How does a small helical protein grip a surface where greasy side chains lie among polar and charged ones? It must cover the former without stranding the latter away from water. The target here is a DUF4065 domain-containing protein from a Euryarchaeota archaeon, and the binder is a 78-residue minibinder. All structures and binding outcomes below come from computation, and none has been measured.

Target sequence: MPANPAIPTKHGSMSLEQLAEMQPGMARLMVEYSERFWILYYAAKAGNWPLAKYEHSEMMKLGQIVPIVRPKYADGMAEFEATHMEPLLAAITANDWPAFEHAYHEAIAGSDAMHDKFAKSFIRFRLPPEAPPWIEFDPNPRPRR

Starting binder: SNVSYKLLEIILINLAYRISKGEDIDKFQKYVLKGAEKENKEDIKKFIDELKEKLKGMSEEEKVKFLVEKLIEYRKLQ

This is the structural model for those sequences.
């Protein structure tokens, strides 16, 4: 059997190599990760702790894909998550805005350090001054009429 | 906490591909478990440990074939 067998999909057969190469790279994973990080801040600031918990959870799901598809970043991602995502979760669980705000800005500094470590110093996450305008952040939104 | 079929597919694809390039299963498992969510970690470990047991004694080519057949089975469950 060839080392690269055909794998059926609903759109036709694909090789193992095609499936592996279609896996997201670090840059694509970080587009969603950073957008959720933006939403996360304004969710917590508005006291929408269920939304903050949801965004944190979705970020962690993205993080667990990193070591599978991009092992080069596995140790760095695990360190970032242990150092910064764990304190954020603790603050979210406690509904503790001052703790959350502190941990959030520490995470931004940690992101800068990570980008420096991987020779990507031209990449800096900065918290936008406004929330994403298409998301309702009110934890008790009124029904639409 | 049950690990999603999509995550298991991603694991199978990448494990099969890395073995086809001569990479070490134990190193792969270490990195996957390091990134796993706490609630999923034992299920993921069990999944990979069972694969490792079934792969024992196989050549590299046989391991890739087995993992691809497993991937195809998992895709049919969706």
């Amino acid at each position: 059997m060839p080392a690269n067998p055909a794998i059926p999909t609903k759109h036709g057969s694909m090789s193992l190599e095609q499936l592996a190469e279609m896996q997201p790279g670090m840059a694509r994973l970080m587009v969603e990760y950073s957008e959720r990080f933006w939403i996360l801040y304004y969710a917590a600031k508005a006291g929408n702790w269920p939304l903050a918990k949801y965004e944190h959870s979705e970020m962690m799901k993205l993080g667990q894909i990193v070591p599978i598809v991009r092992p080069k970043y596995a140790d760095g991602m695990a360190e970032f998550e242990a150092t910064h995502m764990e304190p954020l979760l603790a603050a979210i669980t406690a509904n503790d805005w001052p703790a959350f705000e502190h941990a959030y800005h520490e995470a931004i500094a940690g992101s800068d350090a990570m980008h420096d470590k991987f020779a990507k110093s031209f990449i800096r996450f900065r918290l936008p001054p406004e929330a994403p305008p298409w998301i309702e952040f009110d934890p008790n939104p009124r029904p639409r009429r | 906490s049950n690990v999603s079929y999509k995550l298991l597919e991603i694991i199978l694809i990448n494990l099969a591909y890395r073995i086809s390039k001569g990479e070490d299963i134990d190193k792969f498992q270490k990195y996957v478990l390091k990134g796993a969510e706490k609630e999923n970690k034992e299920d993921i470990k069990k999944f990979i440990d069972e694969l490792k047991e079934k792969l024992k004694g196989m050549s590299e080519e046989e391991k890739v074939k087995f993992l691809v057949e497993k991937l195809i089975e998992y895709r049919k469950l969706q």

Each design is made from, and compared with, the best so far, called the template. Mutations are always in the binder.

What happens with tyrosine in place of Asn14, leucine in place of Glu37 and glutamine in place of Asn40? Asn14 rests on target Ile68, Glu37 hydrogen-bonds to target Gln64, and Asn40 grazes Gln64.

Result: The design is predicted to strengthen binding and becomes the template. Tyr14 spans target Ala20, Gln23, Ile68 and Val69, hydrogen-bonding to the Ala20 backbone. Leu37 reaches target Met60 while keeping a backbone bond to Gln64. Wider nonpolar coverage probably helps, though no single mutation can be credited.

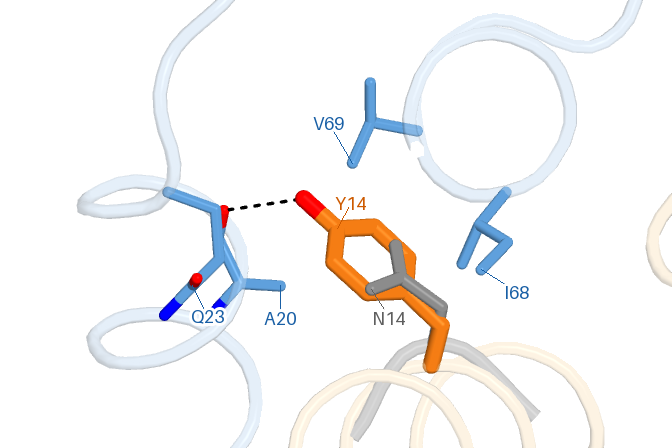
Tyrosine (new, orange) in place of Asn14 (old, gray), with target Ala20, Gln23, Ile68 and Val69 (blue). Dashes in these pictures mark polar contacts in a single prediction; only those that persist from model to model count as bonds in the text.

How about glutamine in place of that Tyr14, asparagine in place of Gln40 and arginine in place of Val68? Gln40 skims target Gln64, and binder Val68 lies on target Pro5, Ile7 and Leu16.

Result: The combination is predicted to be harmless, and the template stays. Gln14 hydrogen-bonds to target Ala20 and Gln23, Asn40 to Gln64, and Arg68 to Asn4. These bonds may offset the ring's loss.

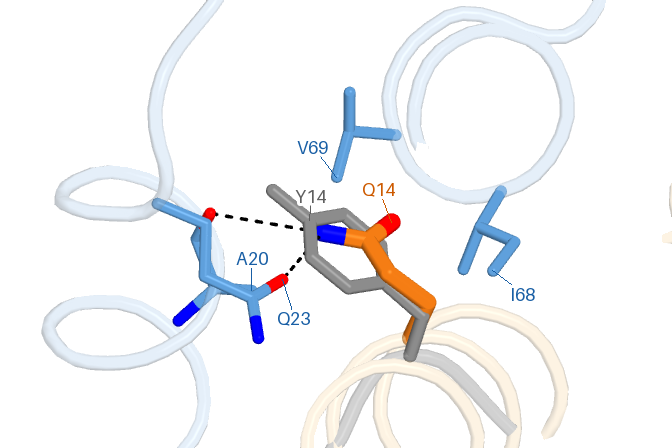
Glutamine in place of Tyr14, with target Ala20, Gln23, Ile68 and Val69.

What does leucine in place of Ile10, a first-helix residue touching target Ile68, do?

Result: It comes out ahead in the prediction and is carried forward. Leu10 contacts target Gln23, Ile65, Ile68 and Val69. Leucine branches farther from the backbone than isoleucine, which apparently fits this mostly nonpolar patch better.

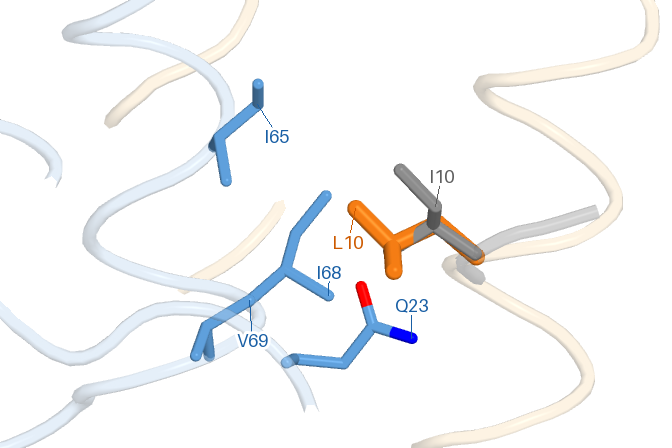
Leucine in place of Ile10, with target Gln23, Ile65, Ile68 and Val69.

What follows from phenylalanine in place of Tyr14, glycine in place of Ser20 and phenylalanine in place of Leu71? Tyr14 bonds to target Ala20, Ser20 has no lasting target contact, and Leu71 meets target Ile7.

Result: The design scores below the template. Both phenylalanines keep their predecessors' packing partners, but the Ala20 hydrogen bond goes. That loss, a helix loosened by glycine or extra bulk at 71 could be responsible.

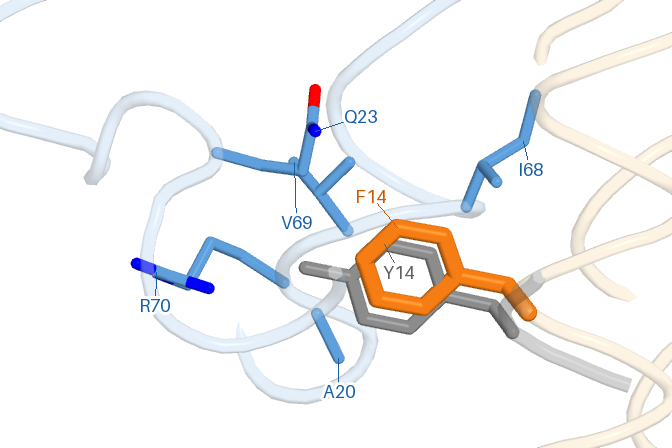
Phenylalanine in place of Tyr14, with target Ala20, Gln23, Ile68 and Val69.

Consider serine in place of Leu10, leucine in place of Tyr14 and isoleucine in place of Glu61. The first two cover target Ile68 and Val69, while Glu61 brushes target Met1. How does this fare?

Result: It is expected to be a far weaker binder, and no reliable complex emerges. Shrinking both neighbors probably uncovers the nonpolar patch.

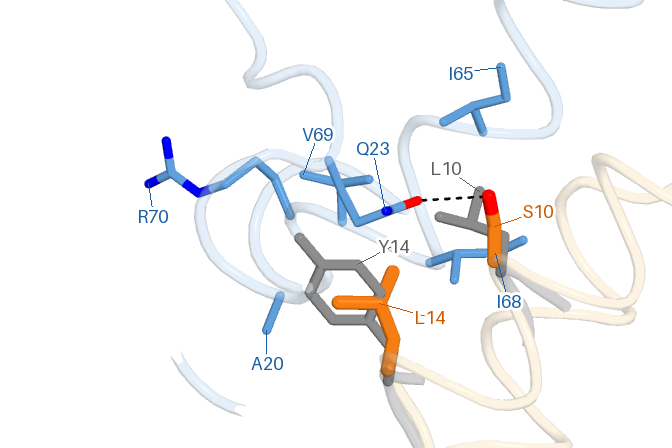
Serine in place of Leu10 and leucine in place of Tyr14, with target Ala20, Gln23, Ile65, Ile68 and Val69.

Does methionine in place of Arg75, which skims target Ile7, Pro8 and Thr9, matter?

Result: Predicted binding is about the same, so Arg75 stays. Met75 settles against target Ile7 and Thr9, but this edge contact seems to add little.

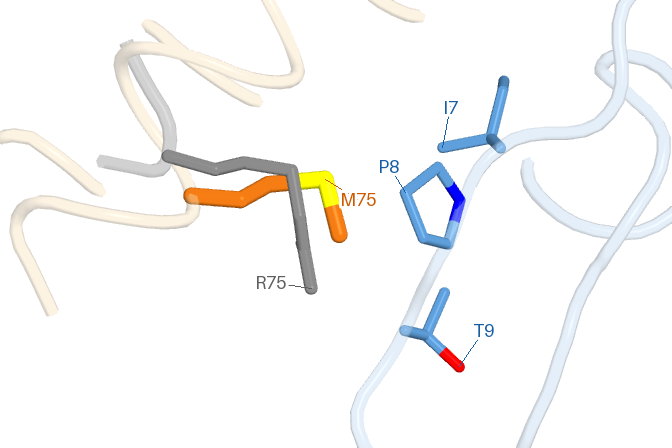
Methionine in place of Arg75, with target Ile7, Pro8 and Thr9.

What about alanine in place of Glu9, leucine in place of Ile13 and glutamate in place of Lys65? Only Ile13 steadily touches the target, at Leu19 and Ala20.

Result: The set is predicted to be helpful and forms the new template. Leu13 adds target Gln23, while the other two remain out of contact. Leucine's reach is a plausible cause, although Ala9 may also stabilize the helix.

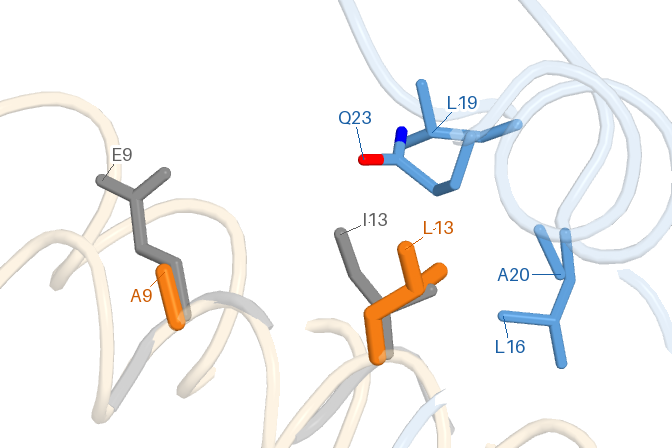
Leucine in place of Ile13 and alanine in place of Glu9, with target Leu19, Ala20 and Gln23.

What is the effect of lysine in place of Leu77, which lies off the interface in the last helix?

Result: It is predicted to be harmless but is not kept. Lys77 makes no steady target contact either.

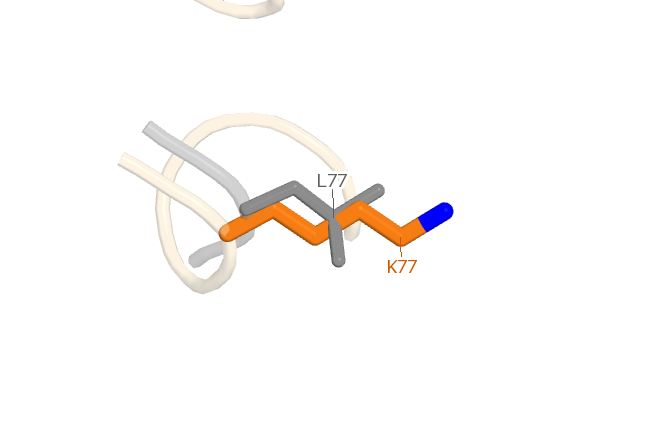
Lysine in place of Leu77, with no target residue nearby.

And if lysine in place of Leu77 joins methionine in place of Leu55 and methionine in place of Lys63? None of these positions steadily contacts the target.

Result: The design comes out far behind in the prediction. The binder shifts, and its Leu13 leaves target Ala20. Since Lys77 alone is tolerated, the methionines are suspect, perhaps through disturbed helix packing.

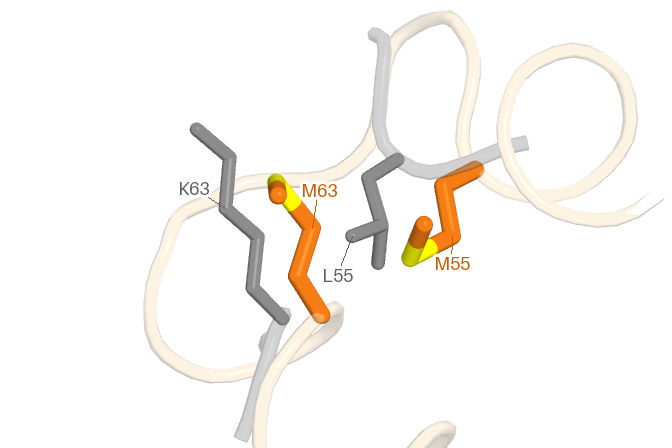
Methionine in place of Leu55 and Lys63, with the old binder overlaid on the new pose and no target residue nearby.

How does the binder respond to tyrosine in place of Ile11, phenylalanine in place of Tyr14 and alanine in place of Glu65? Ile11 grazes target Ile68, Tyr14 bonds to target Ala20, and Glu65 is off the interface.

Result: This design scores above the template and replaces it. Phe14 keeps the ring's packing, and Tyr11 only grazes Ile68. Binder Leu7 now meets target Ile68, and binder Tyr31 hydrogen-bonds to target Asp75. The hydroxyl at 14 thus looks dispensable, though the source of the gain is unresolved.

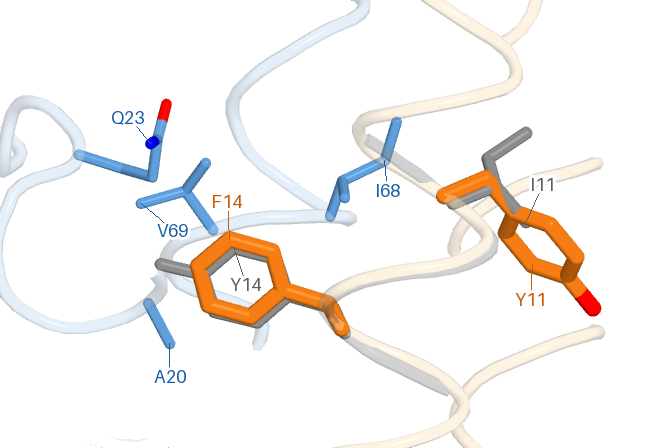
Phenylalanine in place of Tyr14 and tyrosine in place of Ile11, with target Ala20, Gln23, Ile68 and Val69.

What comes of phenylalanine in place of Leu10, glutamine in place of Phe14 and serine in place of Val32? All three old side chains press on target Ile68.

Result: The mutations are predicted to weaken binding greatly. Phe10 loses target Ile65 and Val69, Gln14 loses Ala20 and Gln23, and Ser32 hardly reaches Ile68. The patch is probably less well sealed.

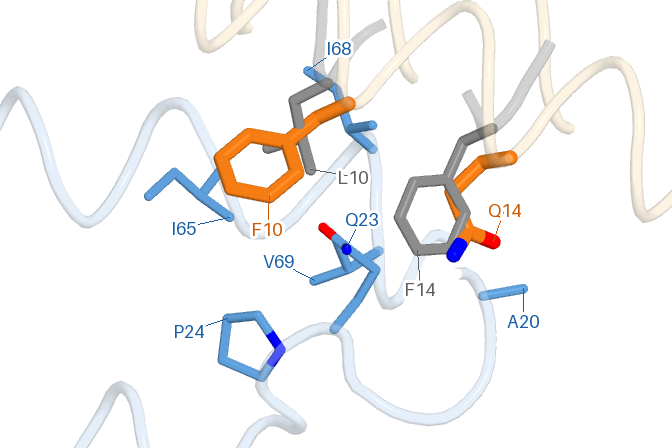
Phenylalanine in place of Leu10 and glutamine in place of Phe14, with target Ala20, Gln23, Ile65, Ile68 and Val69.

What of glycine in place of Phe28, threonine in place of Ala36 and tyrosine in place of Val68? Phe28 contacts target Ile68, Ala36 brushes target Gln64, and binder Val68 meets target Pro5 and Ile7.

Result: The design scores far below the template, with no dependable placement. Because position 68 has accepted bulky arginine, removing the Phe28 ring is the likelier cause.

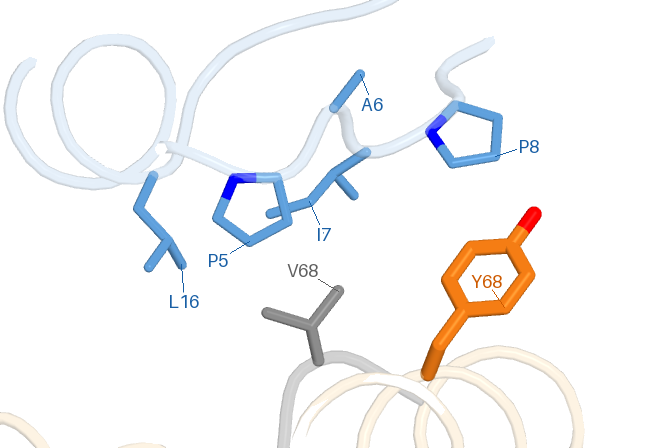
Tyrosine in place of Val68, overlaid on the template's pose, with target Pro5, Ile7 and Leu16.

How do phenylalanine in place of Ala9, isoleucine in place of Leu10 and glutamine in place of Phe14 perform? Ala9 is out of contact, while the others share target Gln23, Ile68 and Val69.

Result: Together they are predicted to be very harmful. Ile10 and Gln14 pack only against Ile68, and Phe9 finds no partner. Gln14's bond to the target Ala20 backbone apparently cannot compensate.

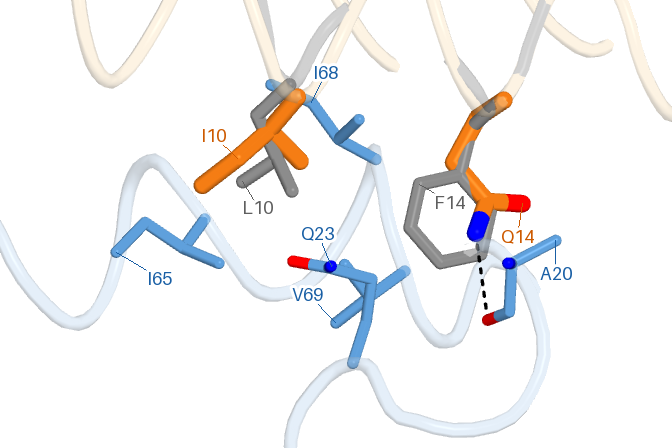
Isoleucine in place of Leu10 and glutamine in place of Phe14, with target Ala20, Gln23, Ile65, Ile68 and Val69.

What happens with alanine in place of Ile72, which rests on target Pro8?

Result: This mutation alone is predicted to weaken binding sharply, leaving no trustworthy pose. Isoleucine's bulk may anchor the target's N-terminal loop, support the binder's fold, or both.

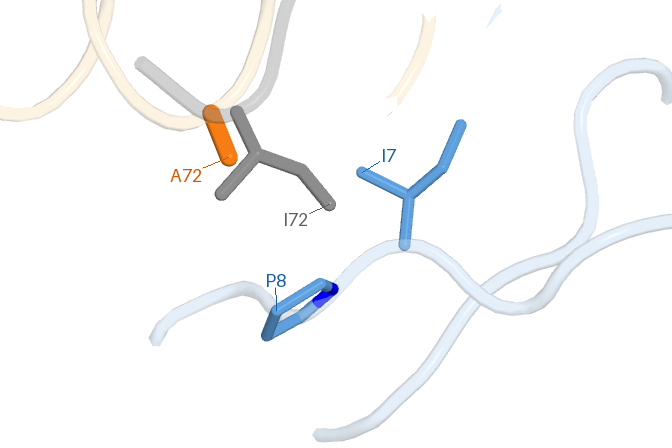
Alanine in place of Ile72, overlaid on the template's pose, with target Ile7 and Pro8.

Take valine in place of Leu13, leucine in place of Tyr17 and threonine in place of Arg75. Leu13 touches target Leu19, Ala20 and Gln23, Tyr17 covers target Glu17 and Ala20, and Arg75 skims the target's N-terminal loop. What is the outcome?

Result: A much weaker binder is expected. Val13 loses Gln23, Leu17 loses Ala20, and Thr75 makes no lasting contact. Binder Arg18 also drops its bonds to the target Ile68 and Val69 backbone, suggesting that the first helix sits less snugly.

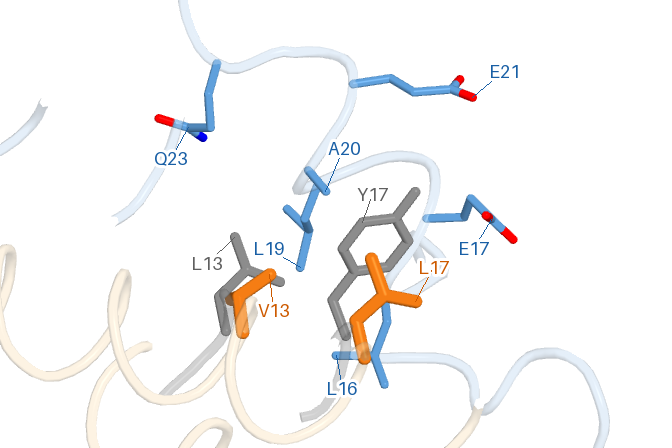
Valine in place of Leu13 and leucine in place of Tyr17, with target Glu17, Leu19, Ala20 and Gln23.

What about isoleucine in place of that same Leu13, histidine in place of Ile44 and tyrosine in place of Ile72? Ile44 grazes target Gln64, and Ile72 meets target Pro8.

Result: The design falls far behind in the prediction. Ile13 loses target Gln23 and His44 still grazes Gln64, while Tyr72 gains target Ile7 and a bond to the Ala6 backbone. The contacts do not explain so large a drop, and His44 or Tyr72 may strain the fold.

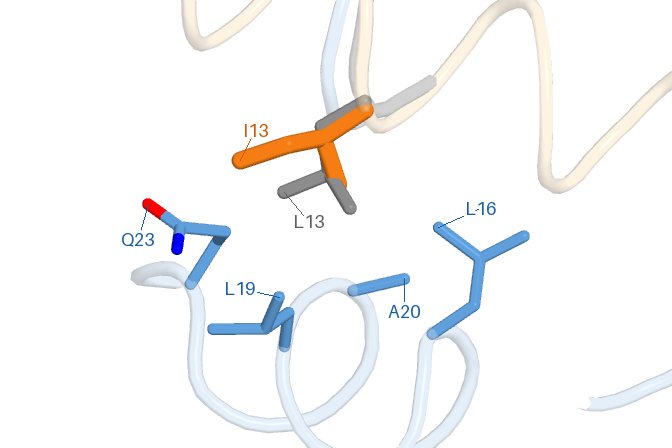
Isoleucine in place of Leu13, with target Leu19, Ala20 and Gln23.

How do glutamine in place of Phe14, glutamate in place of Tyr31 and tyrosine in place of Leu51 compare? Phe14 spans the nonpolar patch, Tyr31 covers target Pro71 and Ala74 and bonds to Asp75, and Leu51 is off the interface.

Result: They score far below the template. Glu31 brings negative charge beside target Asp75, Gln14 bonds to Ala20 but packs only against Ile68, and Tyr51 stays out of contact. Repulsion plausibly compounds the lost packing.

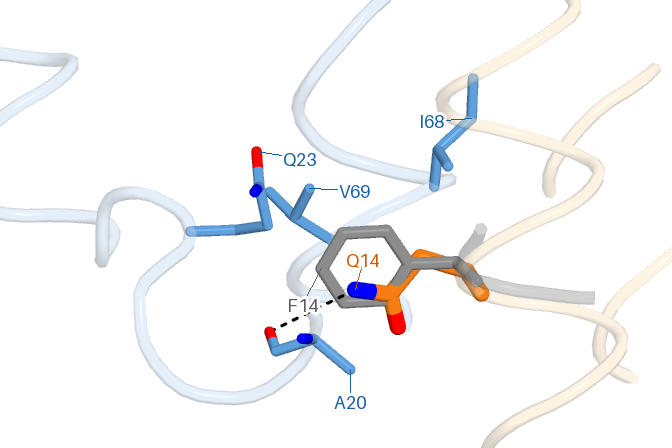
Glutamine in place of Phe14, with target Ala20, Gln23, Ile68 and Val69.

What follows from isoleucine in place of Tyr11, alanine in place of Leu13 and glutamine in place of Phe14? Tyr11 brushes target Ile68, and the others both contact target Ala20 and Gln23.

Result: The trio is predicted to be strongly harmful. Ile11 packs against Ile68, but neither Ala13 nor Gln14 holds Ala20 or Gln23, a likely cause. Binder Leu7 and Tyr31 also lose target Ile68 and Asp75, respectively.

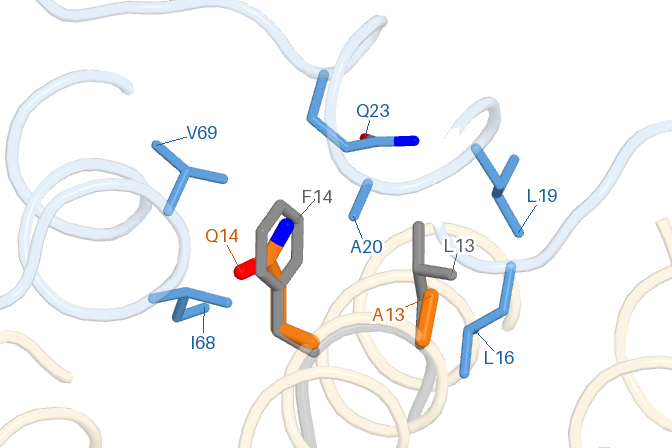
Alanine in place of Leu13 and glutamine in place of Phe14, with target Leu19, Ala20, Gln23, Ile68 and Val69.

Does arginine in place of Glu60, which has no steady target contact, make a difference?

Result: It is predicted to weaken binding. Arg60 finds no partner either, yet binder Leu7 and Phe28 lose target Ile68, and Leu10 loses Val69. How the charge reversal causes this is unclear.

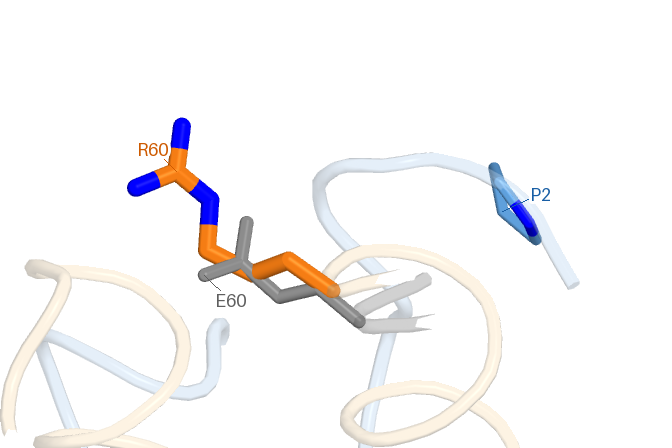
Arginine in place of Glu60, with target Pro2.

The best design overall is the template carrying Ala9, Leu10, Tyr11, Leu13, Phe14, Leu37, Gln40 and Ala65. It scores far above the start, with a confidently modelled interface.

Final binder: SNVSYKLLALYLLFLAYRISKGEDIDKFQKYVLKGALKEQKEDIKKFIDELKEKLKGMSEEEKVAFLVEKLIEYRKLQ

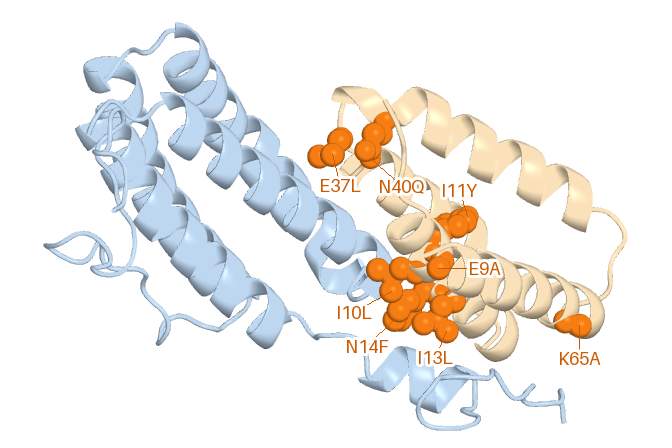
The final complex, target pale blue and binder pale orange, with side chains that differ from the start as orange spheres.

For this target, the predictions favor nonpolar cover around its Ile65, Ile68 and Val69, extending to Ala20 and Gln23. Leucine at binder position 10 has the clearest support. Leucine at 13, an aromatic ring at 14, and Leu7, Tyr17, Phe28, Val32 and Leu37 complete the surface, on less direct evidence. Glutamine at 14 is tolerated in one combination but otherwise accompanies large predicted losses.

At the rim, the favored design pairs binder Arg18 with the target Ile68 and Val69 backbone, Tyr31 and Lys34 with target Asp75, and Lys38 with target Glu86. Binder Val68, Leu71 and especially Ile72 hold the target's N-terminal loop. The predictions argue against alanine at 72, arginine at 60 and, more tentatively, small side chains in the central patch or an acid near target Asp75. Even positions away from the interface deserve care.